# Substitutions at the interface of a minibinder with a phosphogluconate dehydrogenase domain protein

The target was a phosphogluconate dehydrogenase NAD-binding putative C-terminal domain-containing protein from Pseudomonadota.

Target sequence: MLLGGVRANALARALTDWGMDAKVVSDRIGVASAIKMCRSVMIKGLEALVIESYSTARAYGVEDHVLPTLQETFPGIDWSAQGAYFFSRVAQHGQRRAEEMRESAHTVREAGFEPFMAAAIAEKQQWVADQAKAGVLAGVPKGAPWQAYADALLAAGKP

Starting minibinder sequence: SNMTLDERADFVLLMVLVSIDPSSSDEEILDEIQDEANDYRLPGASEEEMQIVYDMTVAKLKALQ

Modelled complex:
């Protein structure tokens, strides 16, 4: 109730309350949308990459070589903790993420680029969403490490 | 850039407002806030800082009501 029913034009009203005229508000909404879509390609792309890379590494039993070298190459990210978060978010909200990435692909195309990556990201997220809908991830507890998600997804992919 | 936590919450709020509409549920809105606030963990932001940004964003959104 408190957050549900957020009034129509809340974004425009917030920007107007901050002293912007109607033209500036309209321009800022378009810029904010472009910012979000471009950021989504990078951030949700990293999500999809982690799901594919870590799960593949797990299937080959090589994660203890992959993750420490990622940590060394990119020391500003806690790849284990961030991986667990990424798996959990796509497991819970993959359908919405896939839809957002299709919107991001549209933004990329409008800018004049073929959205190879955004489209592939959407497909990966959609696949996880389908697994979750099928109950594949139902046994993975809240706060589980990334390996628990990866193992569940790998088991579902086997005959 | 060196955004304060308050400035980060303003940015998160803007990203959330672009993404929701009048039909969005509380769950959907809080989920979007979680996603946008968590992006600050990628540059090495602490879990505590992310939670502060989340809570501030919720408060800022409530204030628009």
């Amino acid at each position: 109730m408190l957050l549900g029913g957020v009034r129509a034009n809340a974004l425009a009203r917030a920007l107007t309350d901050w002293g912007m005229d109607a033209k500036v508000v309209s321009d800022r909404i378009g810029v904010a949308s472009a910012i979000k879509m471009c950021r989504s390609v990078m951030i949700k792309g990293l999500e999809a990459l982690v799901i594919e890379s870590y799960s593949t590494a797990r299937a080959y039993g090589v994660e203890d070589h992959v993750l420490p070298t990622l940590q060394e190459t990119f020391p500003g990210i806690d790849w284990s903790a961030q991986g667990a978060y990424f798996f959990s978010r796509v497991a819970q909200h993959g359908q919405r993420r896939a839809e957002e990435m299709r919107e991001s692909a549209h933004t990329v195309r409008e800018a004049g680029f073929e959205p190879f990556m955004a489209a592939a990201i959407a497909e990966k997220q959609q696949w996880v969403a389908d697994q979750a809908k099928a109950g594949v991830l139902a046994g993975v507890p809240k706060g589980a490490p990334w390996q628990a998600y990866a193992d569940a997804l790998l088991a579902a992919g086997k005959p | 850039s060196n955004m304060t936590l308050d400035e980060r919450a303003d940015f998160v709020l803007l990203m959330v407002l672009v993404s929701i509409d009048p039909s969005s549920s509380d769950e959907e809105i809080l989920d979007e806030i979680q996603d946008e606030a968590n992006d600050y963990r990628l540059p090495g932001a602490s879990e505590e800082e992310m939670q502060i940004v989340y809570d501030m964003t919720v408060a800022k959104l409530k204030a628009l009501q």

All structures and binding outcomes described here came from computation, and none was measured.

## The charged face of helix 2 and its flanks

The first round changed binder Asp35 to Asn and Lys62 to Ala. Asp35, in helix 2, had formed salt bridges with target Arg89 and Arg97, while Lys62, in helix 3, lay against target Leu2 and Leu3. Predicted binding weakened relative to the parent sequence, the best design at any given point. Asn35 reached the same arginines through hydrogen bonds, and Ala62 had no lasting contact. Either the lost negative charge or the lost packing could have been responsible.

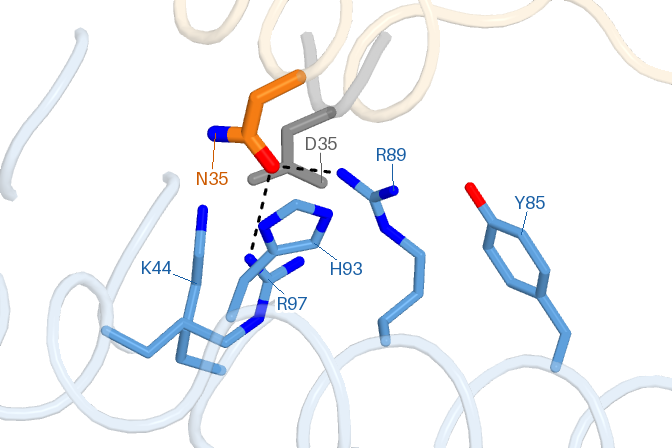
Asp35 to Asn near target Arg89 and Arg97, with the old side chain in gray, the new one in orange and target residues in blue. Throughout, dashed lines are the polar contacts of just the one model drawn; some don't hold up in repeat predictions, and the text doesn't count them.

Round 2 substituted Phe11 to Tyr and Glu32 to Lys. Phe11, in helix 1, had rested on target Ile35 and Arg39, and Glu32 had paired with target Lys36 and Arg96, close to the like-charged Glu100. Taken together, the substitutions appeared to disfavor binding in the model. Tyr11 only grazed Ile35, and Lys32 lay against Arg96 without salt bridges, probably a poor setting for a positive charge.

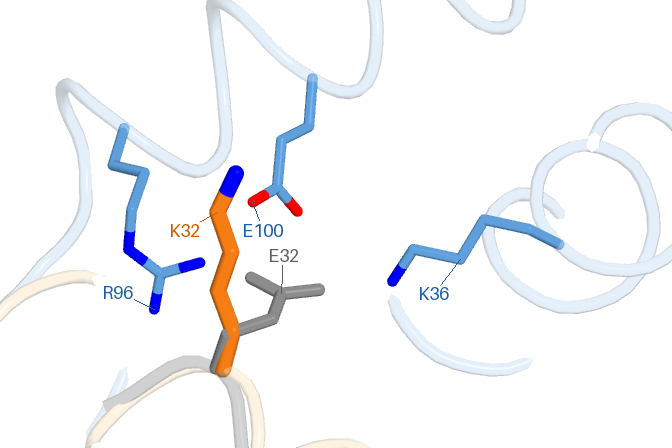
Glu32 to Lys, with target Lys36, Arg96 and Glu100.

Round 3 combined Asp39 to Met with Leu64 to Tyr. Asp39 had paired with target Arg39 and touched Ile43; Leu64 had contacted target Ala14 and hydrogen-bonded through its backbone to Arg13. The variant's modelled association was weaker than that of the parent sequence. Tyr64 added contacts with target Ala10 and Asp17, but Met39 retained only Ile43, and binder Phe11 lost its packing. The forfeited salt bridge may have outweighed the gains.

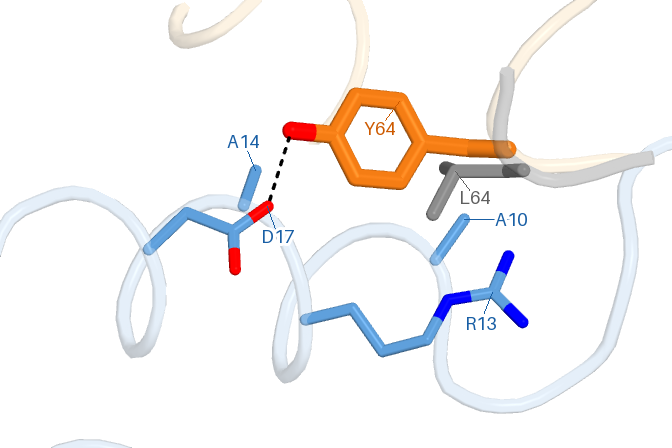
Leu64 to Tyr, with target Ala10, Arg13, Ala14 and Asp17.

## Packing and charge along helices 1 and 2

Round 4 changed Val18 to Phe and Asp35 to Glu, altering a helix 1 contact with target Ala32 and Ser33 and the partner of target Arg89 and Arg97. Predicted binding fell sharply relative to the parent sequence. The complex could not be modelled reliably, so crowding by the ring and a misplaced, longer acid remained conjectures.

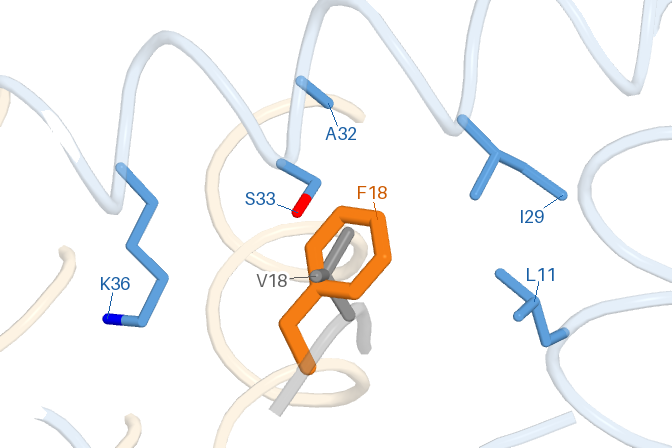
Val18 to Phe, with target Leu11, Ile29, Ala32, Ser33 and Lys36.

In round 5 the substitutions were Leu30 to Arg and Leu42 to Pro, both in helix 2. Leu30 had touched target Leu3, and Leu42 had nestled against target Ile43, Gln82 and Phe86. As a pair, they were predicted to disfavor binding. Neither new residue held a contact, and the binder shifted. Loss of hydrophobic packing, perhaps compounded by proline's distortion of the helix, was a plausible cause.

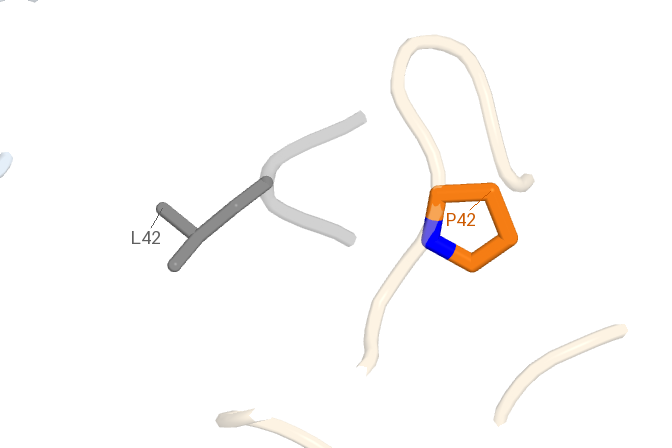
Leu42 to Pro, with the old binder superimposed on the new pose and no target residue near enough to draw.

Round 6 introduced Val18 to Pro and Ser19 to Asn. Val18 had sat on target Ala32 and Ser33, whereas Ser19 only brushed target Lys36 and Arg96. The variant was expected to hold the target less tightly than the parent sequence. Asn19 remained marginal, and Pro18 gave up the valine's contacts for a faint one with target Leu11, suggesting that valine fitted this surface better.

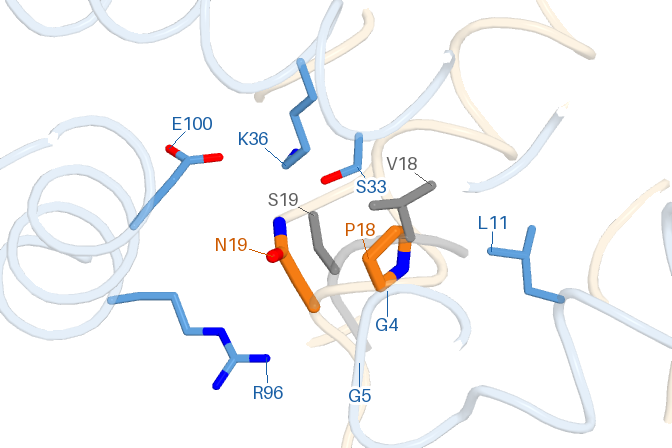
Val18 to Pro and Ser19 to Asn, with target Leu11, Ser33, Lys36 and Arg96.

Round 7 changed only Asp35 to Ser, at the position bridging target Arg89 and Arg97. Computed binding weakened relative to the parent sequence. Ser35 managed a hydrogen bond to Arg89, and binder Leu42 slipped from target Gln82 and Phe86. This isolated substitution implied that a short polar group could not replace aspartate's charge between the arginines.

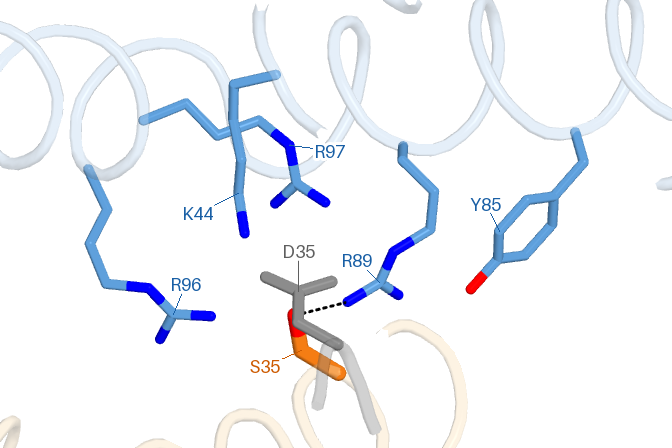
Asp35 to Ser, with target Lys44, Arg89 and Arg97.

Round 8 paired Leu14 to Ala with Leu42 to Val. Leu14 had contacted target Ala32, and Leu42 target Ile43, Gln82 and Phe86. Together, these appeared unfavorable for predicted binding. Ala14 touched target Trp18 instead, while Val42 made no persistent contact. Both shorter side chains may have lacked the reach for the original partners.

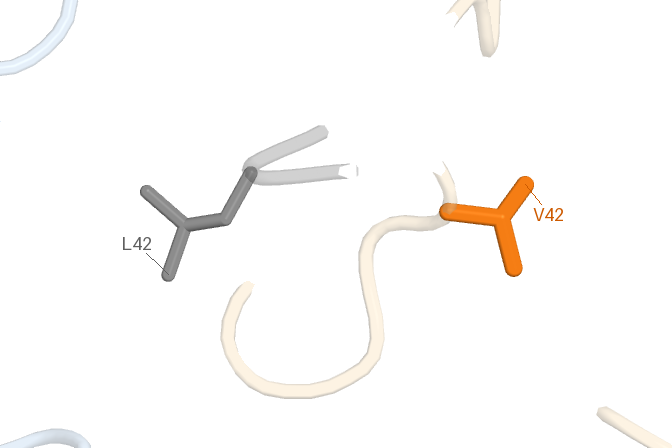
Leu42 to Val, with the old binder overlaid on the new pose and no target residue within drawing range.

## Helix 2 and the helix 3 contacts

Round 9 substituted Asn38 to Asp and Ser46 to Thr. Asn38 had leaned on target Tyr85, and Ser46 occupied a loop without steady contacts. In this variant, the modelled interaction was weaker than in the parent sequence. Thr46 stayed uninvolved, and Asp38 exchanged Tyr85 for a salt bridge with target Arg89. Binder Leu42 lost target Gln82 and Phe86, so the new charge pair may have come at the expense of packing.

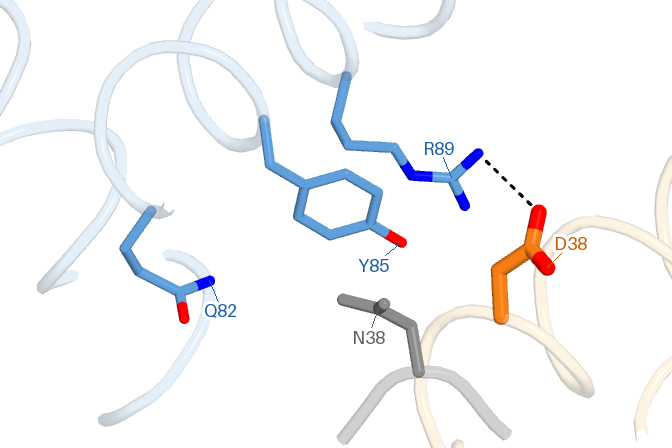
Asn38 to Asp, with target Gln82, Tyr85 and Arg89.

Round 10 tested Glu32 to Ala, at the partner of target Lys36 and Arg96. Binding was predicted to decline relative to the parent sequence. Ala32 scarcely reached Arg96, and binder Leu42 again lost Gln82 and Phe86. The glutamate's salt bridges evidently mattered more than any repulsion from target Glu100.

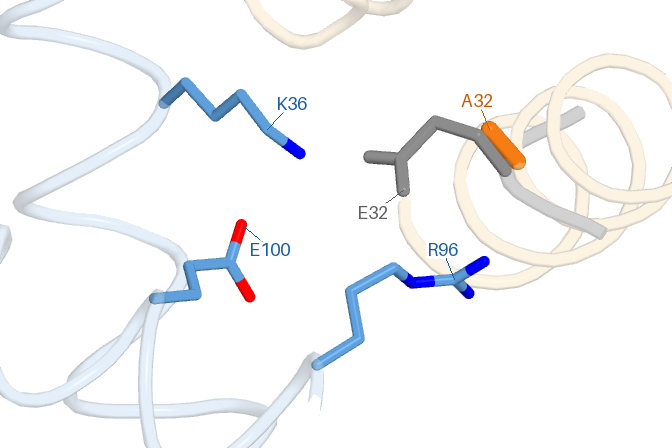
Glu32 to Ala, with target Lys36, Arg96 and Glu100.

Round 11 changed Arg41 to Glu, where the arginine had only skimmed target Gln82. Taken on its own, the substitution appeared binding-neutral in the model, and it was not carried forward. Glu41 made no stable contact, suggesting that the position contributed little in this pose.

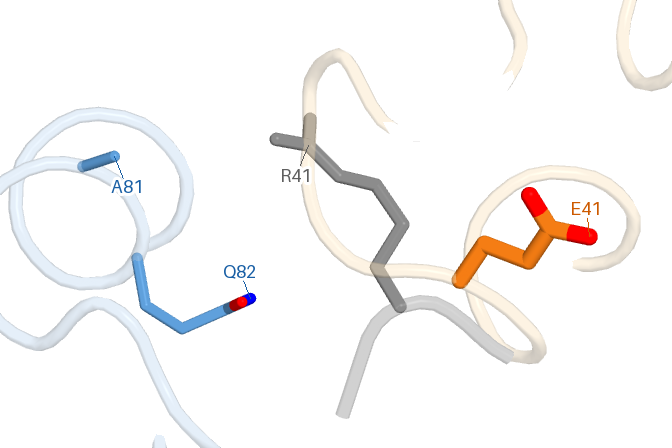
Arg41 to Glu, with target Ala81 and Gln82.

Round 12 joined Asp35 to Asn with Leu61 to Phe, altering the salt bridges to target Arg89 and Arg97 and a helix 3 contact with target Leu3. The variant's predicted association was far weaker than that of the parent sequence. No dependable pose emerged. The result agreed with a need for Asp35, but the contribution of Phe61 could not be separated.

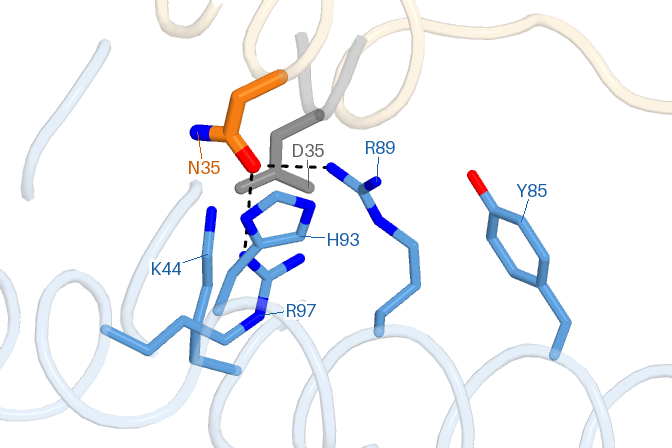
Asp35 to Asn, with target Lys44, Arg89, His93 and Arg97.

Round 13 changed Asp31 to Pro and Leu64 to Val. Asp31 had made a salt bridge and a backbone hydrogen bond with target Arg89 and engaged His93; Leu64 had contacted target Arg13 and Ala14. Modelled binding weakened relative to the parent sequence. Val64 kept its partners and added target Ala10, but Pro31 lost contact and the binder moved. Proline, lacking both charge and a backbone amide hydrogen, was the likelier cause.

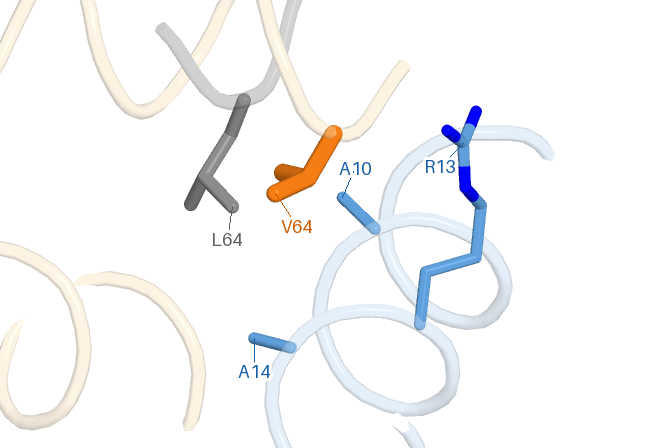
Leu64 to Val, with target Ala10, Arg13 and Ala14.

## The loop after helix 1 and the adjoining helices

Round 14 introduced Pro22 to Asp and Asp26 to Ile. Pro22, in the loop, had touched target Ala8, while Asp26, in helix 2, had hydrogen-bonded to the backbone of target Leu3 and Gly4. Taken together, they were predicted to favor binding, and the variant became the parent sequence. Asp22 formed a salt bridge with target Arg13, and Ile26 had no lasting contact. The binder shifted, releasing target Leu3 from helix 2 as binder Leu17 gained backbone hydrogen bonds with target Ala10 and Leu11. This rearrangement probably supplied the benefit, though neither substitution was isolated.

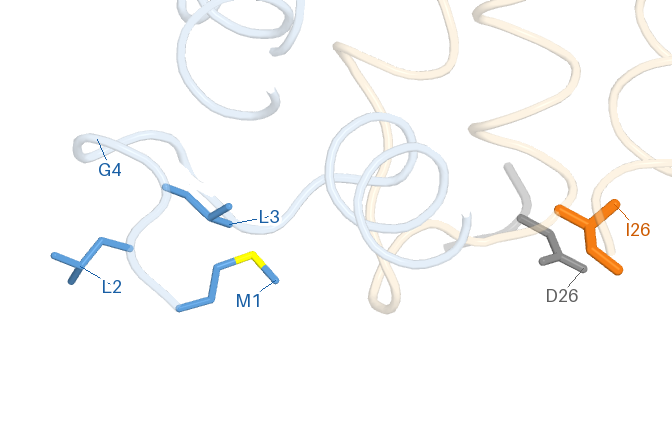
Asp26 to Ile, with target Met1, Leu2, Leu3 and Gly4.

Round 15 changed Tyr40 to Trp, at a helix 2 position with no sustained target contact. In this variant, the computed interaction was stronger than in the parent sequence, and Trp40 was retained. It made no steady contact either, so any effect was presumably indirect. Elsewhere, binder Asp35 gained a salt bridge with target Lys44, and binder Arg41 settled against target Gln82 and Tyr85.

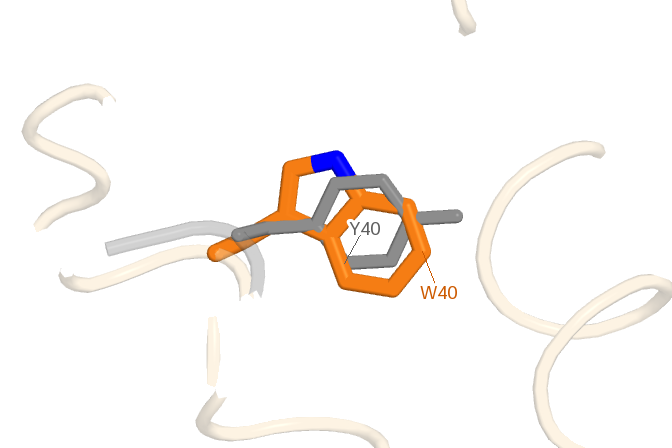
Tyr40 to Trp, with no target residue close enough to show.

Round 16 combined Leu17 to Val and Val18 to Tyr. Leu17 had both packing and backbone hydrogen bonds with target Ala10 and Leu11, and Val18 lay among target Leu11, Ala32, Ser33 and Lys36. Predicted binding dropped steeply relative to the parent sequence. The binder moved, Val17 kept only side-chain contact with Leu11, and Tyr18 met target Arg7 and Ser33. Binder Ile20 also lost its backbone bond to Ala10. As with Phe18, an aromatic ring may have been too bulky, although Val17 could have shared the blame.

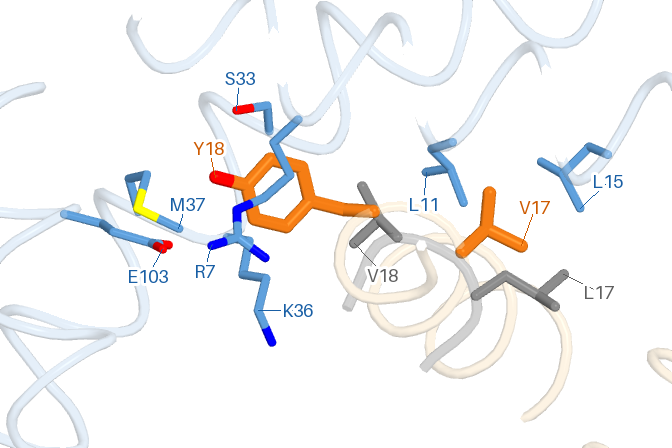
Val18 to Tyr and Leu17 to Val, with target Arg7, Leu11, Ser33 and Lys36.

## The basic residues and the Tyr85 surface

Round 17 substituted Leu14 to Glu and Gln34 to Asp. Leu14 had rested on target Leu11 and Ala32, and Gln34 had only light contact with target Tyr85. The pair appeared to favor binding in the model and entered the parent sequence. Glu14 retained Ala32 while forming a salt bridge with target Arg28, and Asp34 paired with target Arg89. Either acid, or both, may have improved the match to this basic surface.

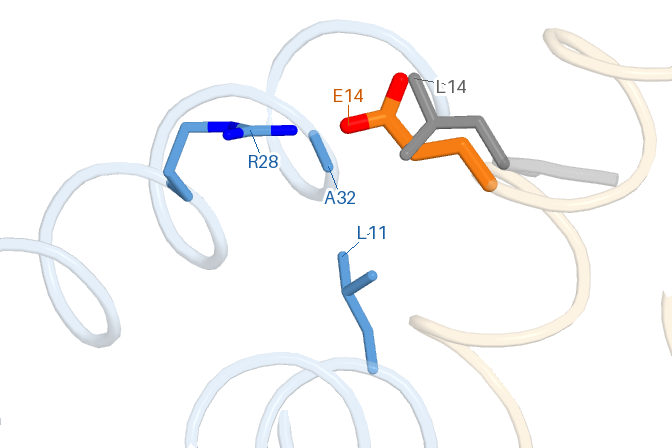
Leu14 to Glu, with target Leu11, Arg28 and Ala32.

Round 18 made the single substitution Glu32 to Lys, where the glutamate still paired with target Lys36 and Arg96. The variant was predicted to bind much more weakly than the parent sequence. Lys32 hardly met Arg96, and binder Asp39 traded target Arg39 for Lys44. Charge reversal probably replaced attraction with repulsion, consistent with the earlier Lys32 and Ala32 variants.

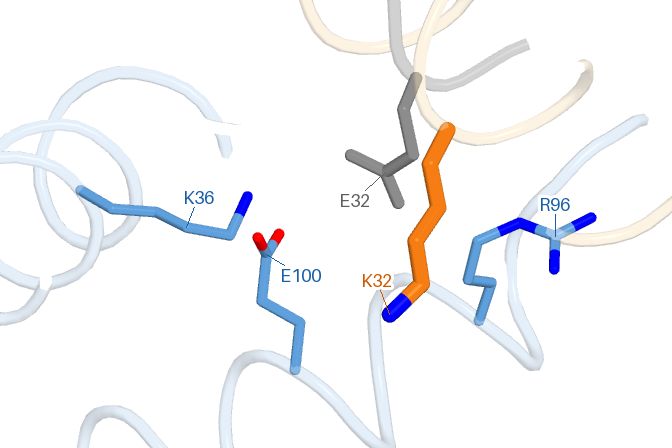
Glu32 to Lys, beside target Lys36, Arg96 and Glu100.

Round 19 changed Arg41 to Phe, where the arginine now lay along target Gln82 and Tyr85. Computed binding weakened greatly relative to the parent sequence. Phe41 kept Gln82 but exchanged Tyr85 for target Phe86, a change that hardly explained so large a loss. The position may have become more sensitive since Glu41 was tolerated, or a rigid ring may simply have suited it poorly.

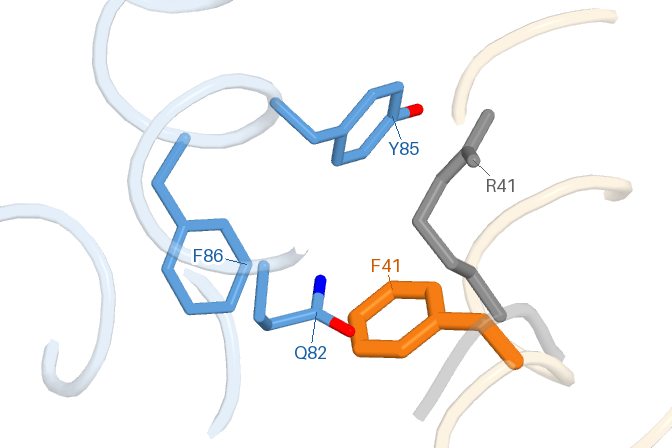
Arg41 to Phe, with target Gln82, Tyr85 and Phe86.

## The resulting interface

The best design, from round 17, carried Leu14 to Glu, Pro22 to Asp, Asp26 to Ile, Gln34 to Asp and Tyr40 to Trp. It was predicted to bind far better than the starting design, through a confidently modelled interface.

Final sequence: SNMTLDERADFVLEMVLVSIDDSSSIEEILDEIDDEANDWRLPGASEEEMQIVYDMTVAKLKALQ

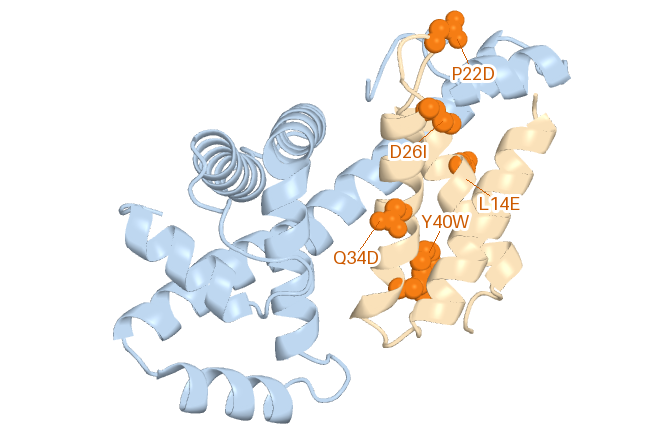
The final complex, with the target in pale blue, the binder in pale orange and side chains that differ from the start as orange spheres.

The predictions favored acidic binder residues facing the target's arginines and lysines. The firmest evidence concerned Glu32, opposite target Lys36 and Arg96, and Asp35, opposite target Lys44, Arg89 and Arg97. Glu14, Asp22, Asp34, Glu36 and Asp39 extended the pattern to target Arg28, Arg13, Arg89, Lys36 and Arg39, respectively, although none was tested alone.

The favored design also kept close nonpolar contacts: Phe11 and Met15 against target Ile35, a compact Val18 against target Ala32 and Ser33, and a full-length Leu42 against target Ile43. Leu17 and Ile20 supplied backbone hydrogen bonds around target Ala10. Asn38 and Arg41 covered target Tyr85, and Trp40 was preferred despite lying outside the contacts.

The predictions argued against removing or reversing the charge at binder position 32, neutralizing position 35, and placing phenylalanine at 41. Less certainly, since these substitutions came in pairs, they disfavored aromatic rings at 18, shorter side chains at 42, prolines within the contacting helices, and new salt bridges gained at the cost of existing packing.